# Side-chain swaps in a nanobody against ribosomal protein uS17

Target, bacterial small ribosomal subunit protein uS17: MERGQRKVRIGTVVSNKMQKTIVVAVEDKFRHPLYGKIVKRTKKYKVHDENNICNVGDVVKIMETRPLSKEKRWRLVEVIKKAE

Starting nanobody, numbered sequentially along the chain: QVQLVESGGGLVQPGGSLRLSCAASGFTFSNYWVNWYRQVPGQGLEWVTSILSSGNTYYADSVKGRFTVSRDNPKSTVSLQMNSLKPEDTGVYYCMAIDPYNPRPDHWGQGTQVTVSS

Structure prediction before any mutation:
Amino acid sequence: MERGQRKVRIGTVVSNKMQKTIVVAVEDKFRHPLYGKIVKRTKKYKVHDENNICNVGDVVKIMETRPLSKEKRWRLVEVIKKAE
Amino acid sequence: QVQLVESGGGLVQPGGSLRLSCAASGFTFSNYWVNWYRQVPGQGLEWVTSILSSGNTYYADSVKGRFTVSRDNPKSTVSLQMNSLKPEDTGVYYCMAIDPYNPRPDHWGQGTQVTVSS
Repeated sequence: MERGQRKVRIGTVVSNKMQKTIVVAVEDKFRHPLYGKIVKRTKKYKVHDENNICNVGDVVKIMETRPLSKEKRWRLVEVIKKAE
Repeated sequence: QVQLVESGGGLVQPGGSLRLSCAASGFTFSNYWVNWYRQVPGQGLEWVTSILSSGNTYYADSVKGRFTVSRDNPKSTVSLQMNSLKPEDTGVYYCMAIDPYNPRPDHWGQGTQVTVSS
């Protein structure tokens, strides 16, 4: 039962070598605290892919979820663009 | 009005090089991710490489070490340097731009033909 807001992100799959787990690169924007310019950073997340459907290069939507492990707090919602 | 135009395709011998270009107009290019795909005759689209708006790059295993993607945001272009070309690299190469904050619709170029043959 989900309560409260769940974060949703768009990313690209950069690894699918683990069972039911993909690594997704997500770009975040933030304002540089000293210079005030918008800066982009890429963060990588471990994402649950229950059916092993993602390939490297896919563009995916992911959602924050209850922790599935120490490092896995995201799950696959949708494959937006298949790389195959 | 979003437009992408690929160029730089052609006929090369195995082991040769080509440099493809994807020129973009009609949008704020620096916010878009750009993917390269190729269409091999009789097969579906194959992902080749991605370059994110940060400049981070990712490659299909079949092209790692041979292809290099780069972007020039002031000129609104992405380049794909293809070295050590093989006959299996033959196909129509498409660039596709996607906004990670509004990923639909995606935007495609019309393609450029690359032929690697003796």

All structures and outcomes here are computed, not measured, and real binding may differ.

## Design 1: S54Q

S54Q ranks lower than the starting nanobody, which remains the baseline. In CDR2, S54 hydrogen bonds to target E27 and T42. With glutamine, the complex has no reliable predicted arrangement, so the longer side chain may fit poorly here.

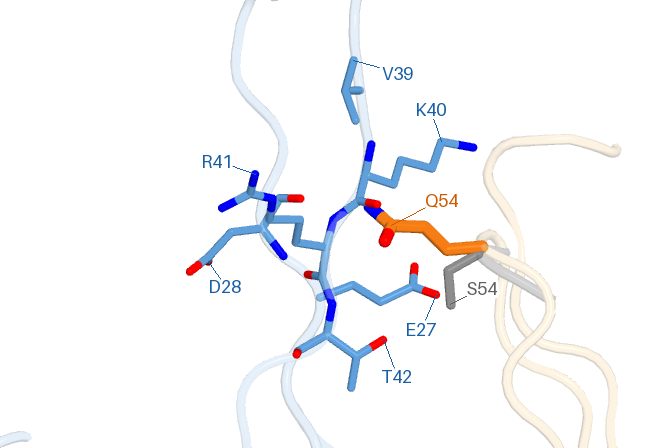
S54Q overlaid on the earlier pose near target E27 and T42, with the old side chain gray, the new orange and target residues blue. The close-ups each come from a single predicted structure, whose polar contacts are dashed; the text counts only contacts that most of the models share.

## Design 2: L52F

L52F ranks far higher and becomes the baseline. The CDR2 leucine touches target T12 and E27, whereas phenylalanine lies against A25, E27 and T42. Its flat ring probably covers this strand surface better. Framework Y37 and W47 also gain contacts with target G57 and V14 respectively, although S54 loses its bond to T42.

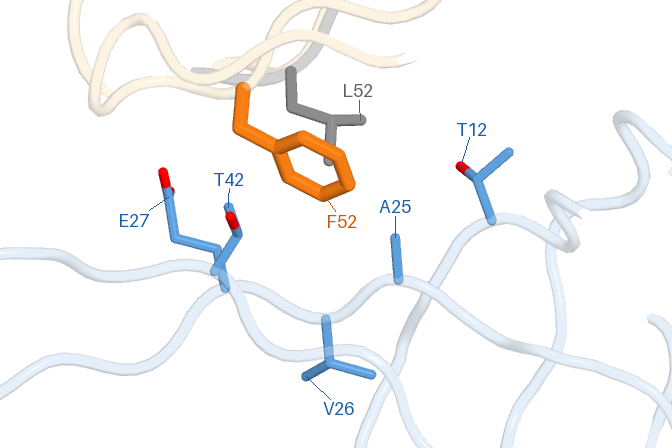
L52F among target T12, A25, E27 and T42.

## Design 3: Y58I+I98Y

Y58I+I98Y ranks lower. In CDR2, Y58 rests on target V14, A25, T42 and K44 and hydrogen bonds to T42; isoleucine only grazes that patch. In CDR3, Y98 keeps the contact with target V59 and adds a bond to T12. The lost ring may outweigh that gain, but the swaps are not separated.

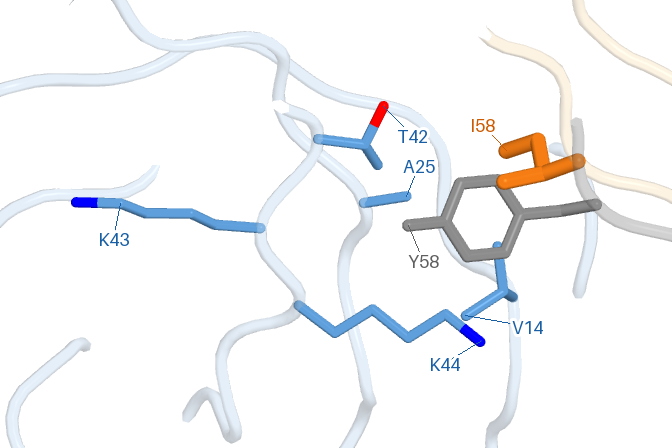
Y58I beside target V14, A25, T42 and K44.

## Design 4: F52P+S53T+N56G+P105N

This combination ranks lower. Proline retains only target T42 from the F52 patch, and T53 keeps the bonds to target E27 but not to K40. G56 gives up target T42, while N105 in CDR3 loses a backbone bond to target K81. Any of these losses could contribute.

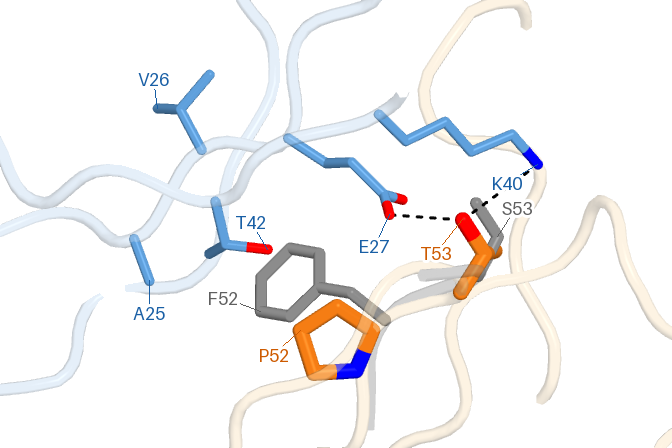
S53T and F52P near target A25, E27, K40 and T42.

## Design 5: S54G+N56G

S54G+N56G ranks higher, and both swaps enter the baseline. G54 keeps the backbone bond to target E27 without serine's side-chain contacts, and G56 merely brushes target T42, where asparagine made a hydrogen bond. These losses do not explain the gain; perhaps glycine lets the CDR2 turn adopt a less strained shape.

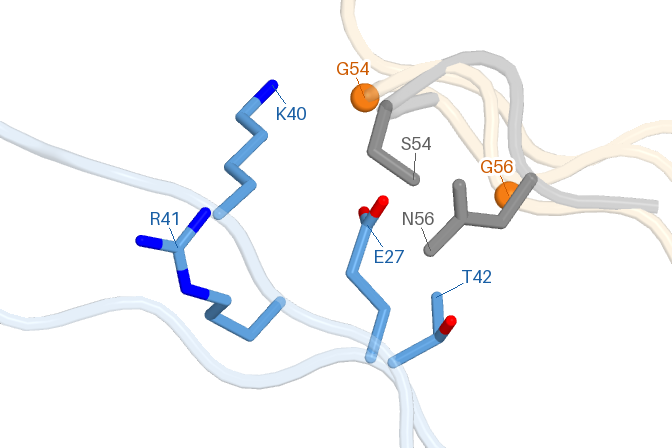
S54G and N56G beside target E27, K40 and T42.

## Design 6: N31Q+G56Q+Y58R+P105K

The design ranks far lower. Q56 adds hydrogen bonds to target T42, and R58 keeps much of tyrosine's footprint, but brings a positive charge close to target K44. Q31 in CDR1 loses a faint contact with target K40, and K105 loses the bond to K81. Repulsion is a plausible contributor, as is the loss of the bond between binder N35 and target T12.

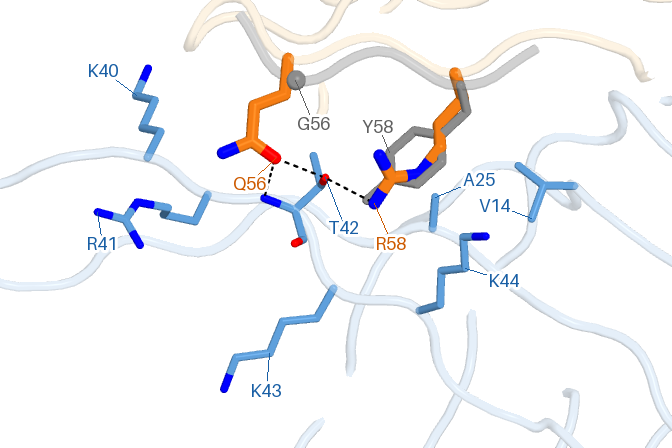
Y58R and G56Q near target V14, A25, T42 and K44.

## Design 7: S30P+G54R+Y58V+Y101K

These swaps also rank far lower. R54 keeps the backbone bond to target E27 but sits near the like-charged K29. V58 reaches only target V14, K101 in CDR3 loses tyrosine's bond to target K29, and P30 in CDR1 loses a light touch on K40. Added positive charge and lost aromatic surface may both hurt.

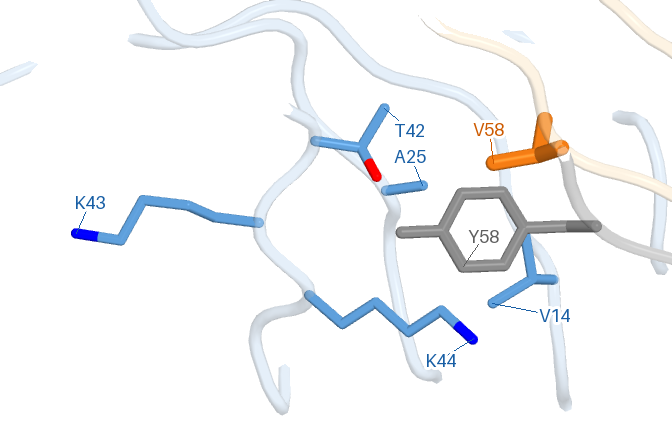
Y58V beside target V14, A25, T42 and K44.

## Design 8: S50V

S50V ranks lower. Serine and valine alike only skim target T12 from this CDR2 position, so direct contact explains little. Elsewhere, binder N35 loses its bond to T12 and F52 loses contact with target V26, suggesting that valine disturbs its neighbours in this baseline.

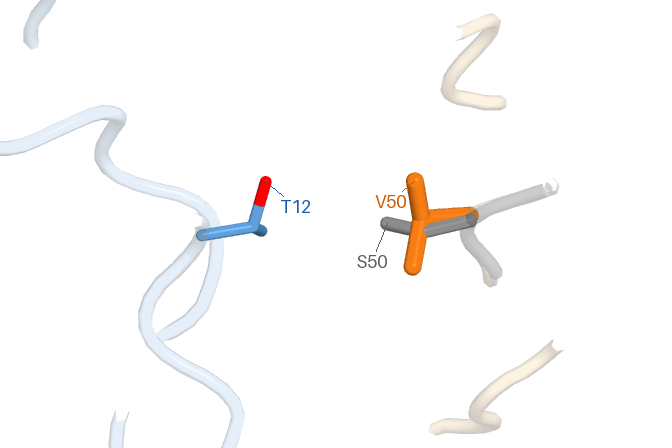
S50V next to target T12.

## Design 9: Y58F

On its own, Y58F ranks lower. The ring still covers target V14, A25, T42 and K44, but without a hydroxyl it cannot hydrogen bond to T42. Binder N35 and R104 also lose bonds to target T12 and K81 respectively, so the cost may extend beyond the swapped position.

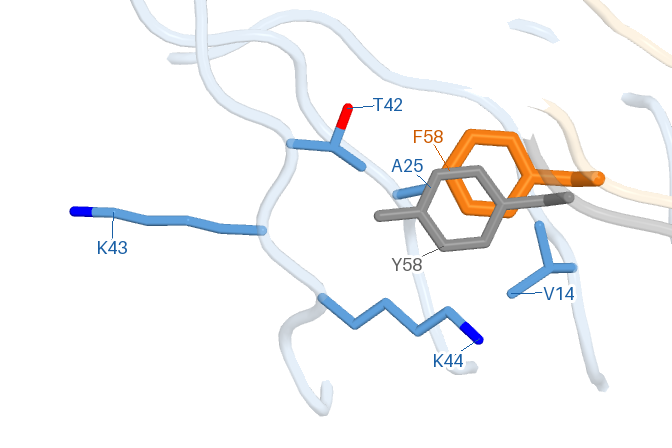
Y58F against target V14, A25, T42 and K44.

## Design 10: F52L+Y58R

F52L+Y58R ranks far lower, and no dependable pose emerges. The pair removes the rings covering the target strands from V14 and A25 across to T42 and K44. Leucine already trailed phenylalanine in design 2, and arginine may again meet repulsion from target K44.

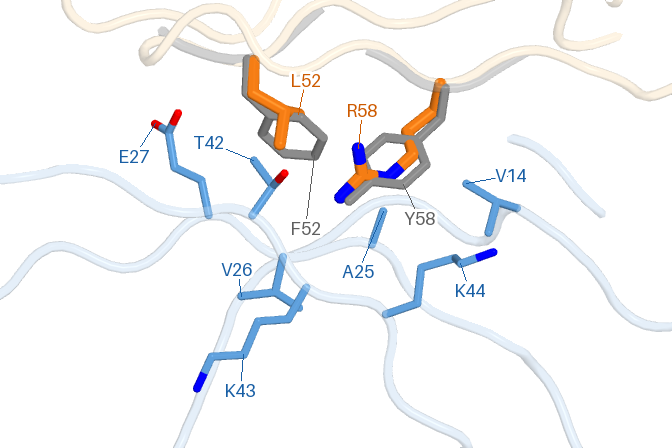
Y58R and F52L overlaid on the earlier pose near target A25, E27, T42 and K44.

## Design 11: N35S

N35S alone ranks far lower. In CDR1, the N35 amide hydrogen bonds to target T12, whereas serine makes no lasting contact, probably because it is too short. Binder M96 also loses contact with target K81. The size of the drop suggests that asparagine helps seat the interface.

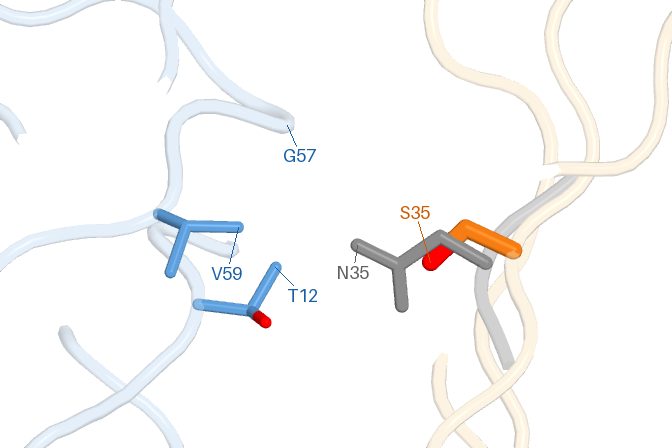
N35S near target T12, G57 and V59.

## Design 12: R104G

R104G ranks lower. In CDR3, R104 forms a salt bridge with target E78 and a backbone bond to K81, though it also lies near the positive K61. Glycine keeps none of these contacts. Here, arginine's favorable interactions appear to outweigh the repulsion.

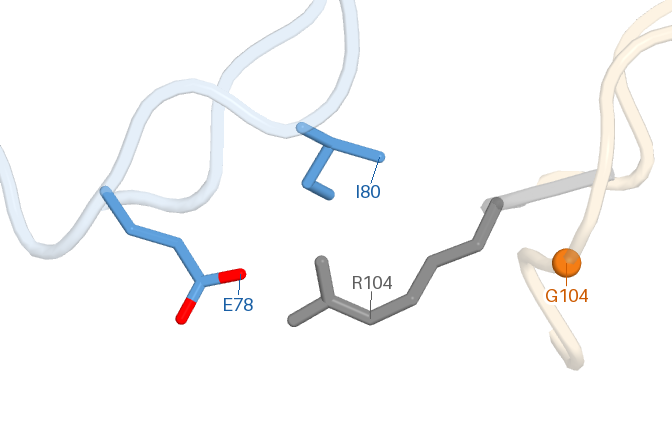
R104G beside target E78 and I80.

## Design 13: W33L+S50V+Y58F+P105S

Together these swaps rank higher and are all carried into the baseline. In CDR1, W33 touches target I10 and hydrogen bonds to E27, while leucine only brushes T12. V50 still skims T12, F58 loses target V14 and the bond to T42, and S105 loses the bond to K81.

Meanwhile, binder W47 gains contact with target T12, and P100 with I10. S50V and Y58F each ranked lower alone, so context matters. Removing the bulky tryptophan may let the surfaces settle differently, though no design isolates that swap.

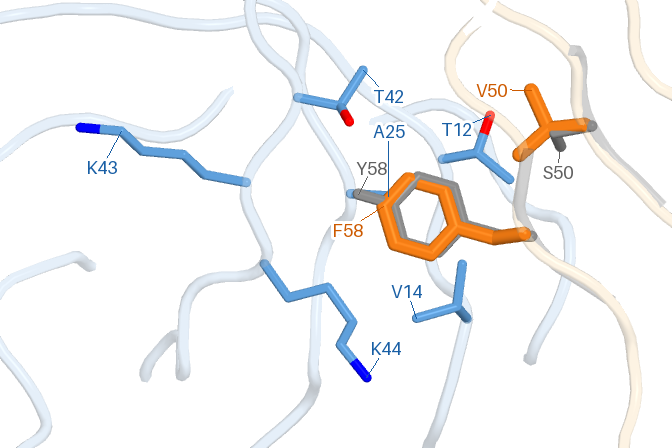
Y58F and S50V near target T12, A25, T42 and K44.

## Design 14: F52P+S53T+G54N+Y101V

This set ranks far lower and yields no trustworthy pose. It removes the F52 ring from target A25, V26, E27 and T42, alters the turn that bonds to E27, and takes the Y101 ring off target K29. Without a pose, the new contacts cannot be assessed.

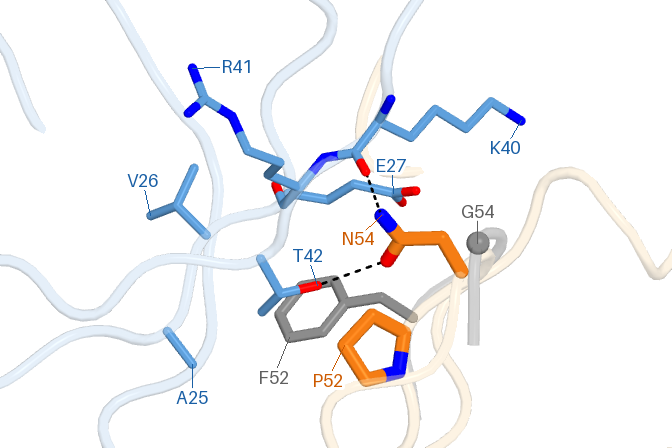
F52P and G54N near target A25, E27, K40 and T42.

## Design 15: V50S+F58Y

Reverting with V50S+F58Y ranks lower. Y58 regains target V14 and the bond to T42, and S50 grazes T12 much as valine does, while binder I98 loses target V59. The contacts offer little explanation, but the comparison shows that V50 and F58 are favored as a pair once L33 and S105 are present.

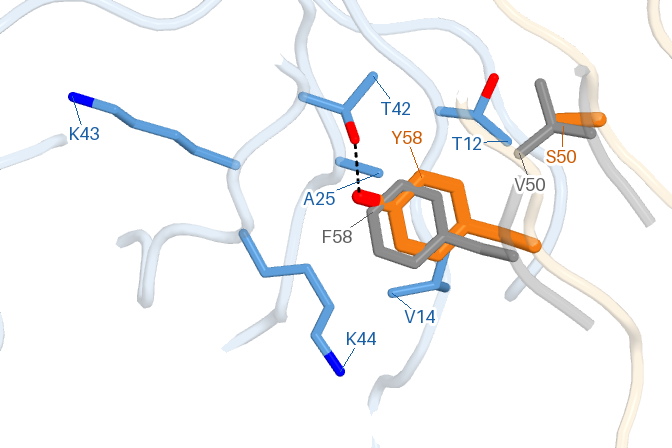
F58Y and V50S near target T12, V14, T42 and K44.

## Design 16: L33G+G54E+G55A+F58L

The result ranks far lower, with the binder's placement uncertain. In the baseline, L33 lightly touches target T12, G54 and G55 lie by E27, and F58 covers A25, T42 and K44. Glutamate could repel target E27, and replacing the glycines could strain CDR2, but no single cause can be picked out.

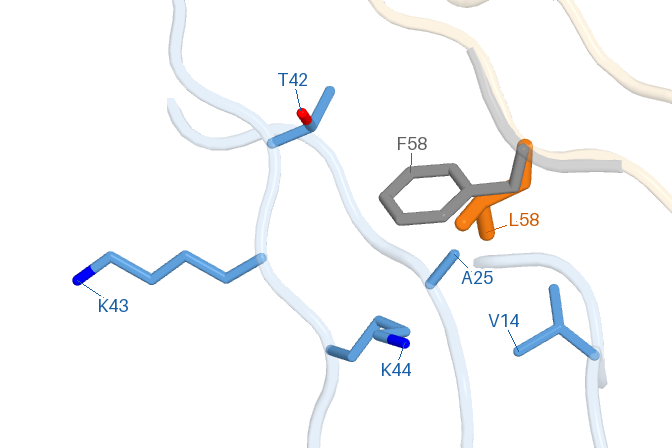
F58L overlaid on the earlier pose near target A25, T42 and K44.

## Design 17: F52G+S53G+G54Y+F58W

This design ranks far lower. Y54 spreads onto target E27, K40 and R41, and W58 extends to V14 and K43. However, G52 retains little of phenylalanine's contact, G53 loses the side-chain bonds to target E27 and K40, and G54's backbone bond to E27 disappears. Extra aromatic surface apparently cannot make up for those losses.

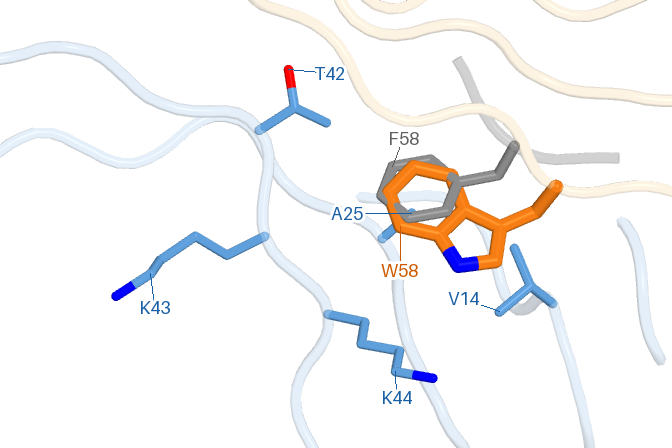
F58W against target V14, A25, T42, K43 and K44.

## What the target wants

Design 13 is the best overall. It carries W33L+S50V+L52F+S54G+N56G+Y58F+P105S, ranks far higher than the start and has a confidently predicted interface.

Final nanobody: QVQLVESGGGLVQPGGSLRLSCAASGFTFSNYLVNWYRQVPGQGLEWVTVIFSGGGTFYADSVKGRFTVSRDNPKSTVSLQMNSLKPEDTGVYYCMAIDPYNPRSDHWGQGTQVTVSS

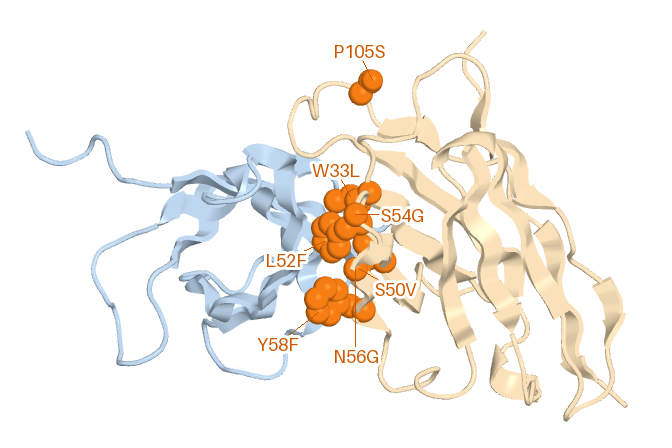
The final complex, with the target pale blue, the binder pale orange and side chains that differ from the start as orange spheres.

The predictions favor phenylalanine at binder position 52, lying over target A25, V26, E27 and T42, and an asparagine at 35 bonded to target T12. These have the clearest support from single swaps. Position 58 suits an aromatic ring against target A25, T42 and K44, with phenylalanine favored alongside L33, V50 and S105. Between these rings, the model prefers S53 bonded to target E27 and K40, with glycines at 54 and 56.

The rest of the modelled interface relies on framework Y37, L45 and W47 around target V56, G57 and A83, and on CDR3 residues I98, P100, Y101 and P103 against target V59, I10, K29 and I80. Binder D61 and D106 form salt bridges with target K17 and K81 respectively, and W108 also rests on K81. Most of these positions were never varied.

The predictions argue against shrinking F52 or N35, stripping R104, or putting anything larger than serine at 54. Nonaromatic residues at 58 and new positive charges near target K29 or K44 also appear only in lower-ranked designs, though always with other swaps. Combinations need their own evaluation, since swaps that rank lower alone can be favored among different neighbours.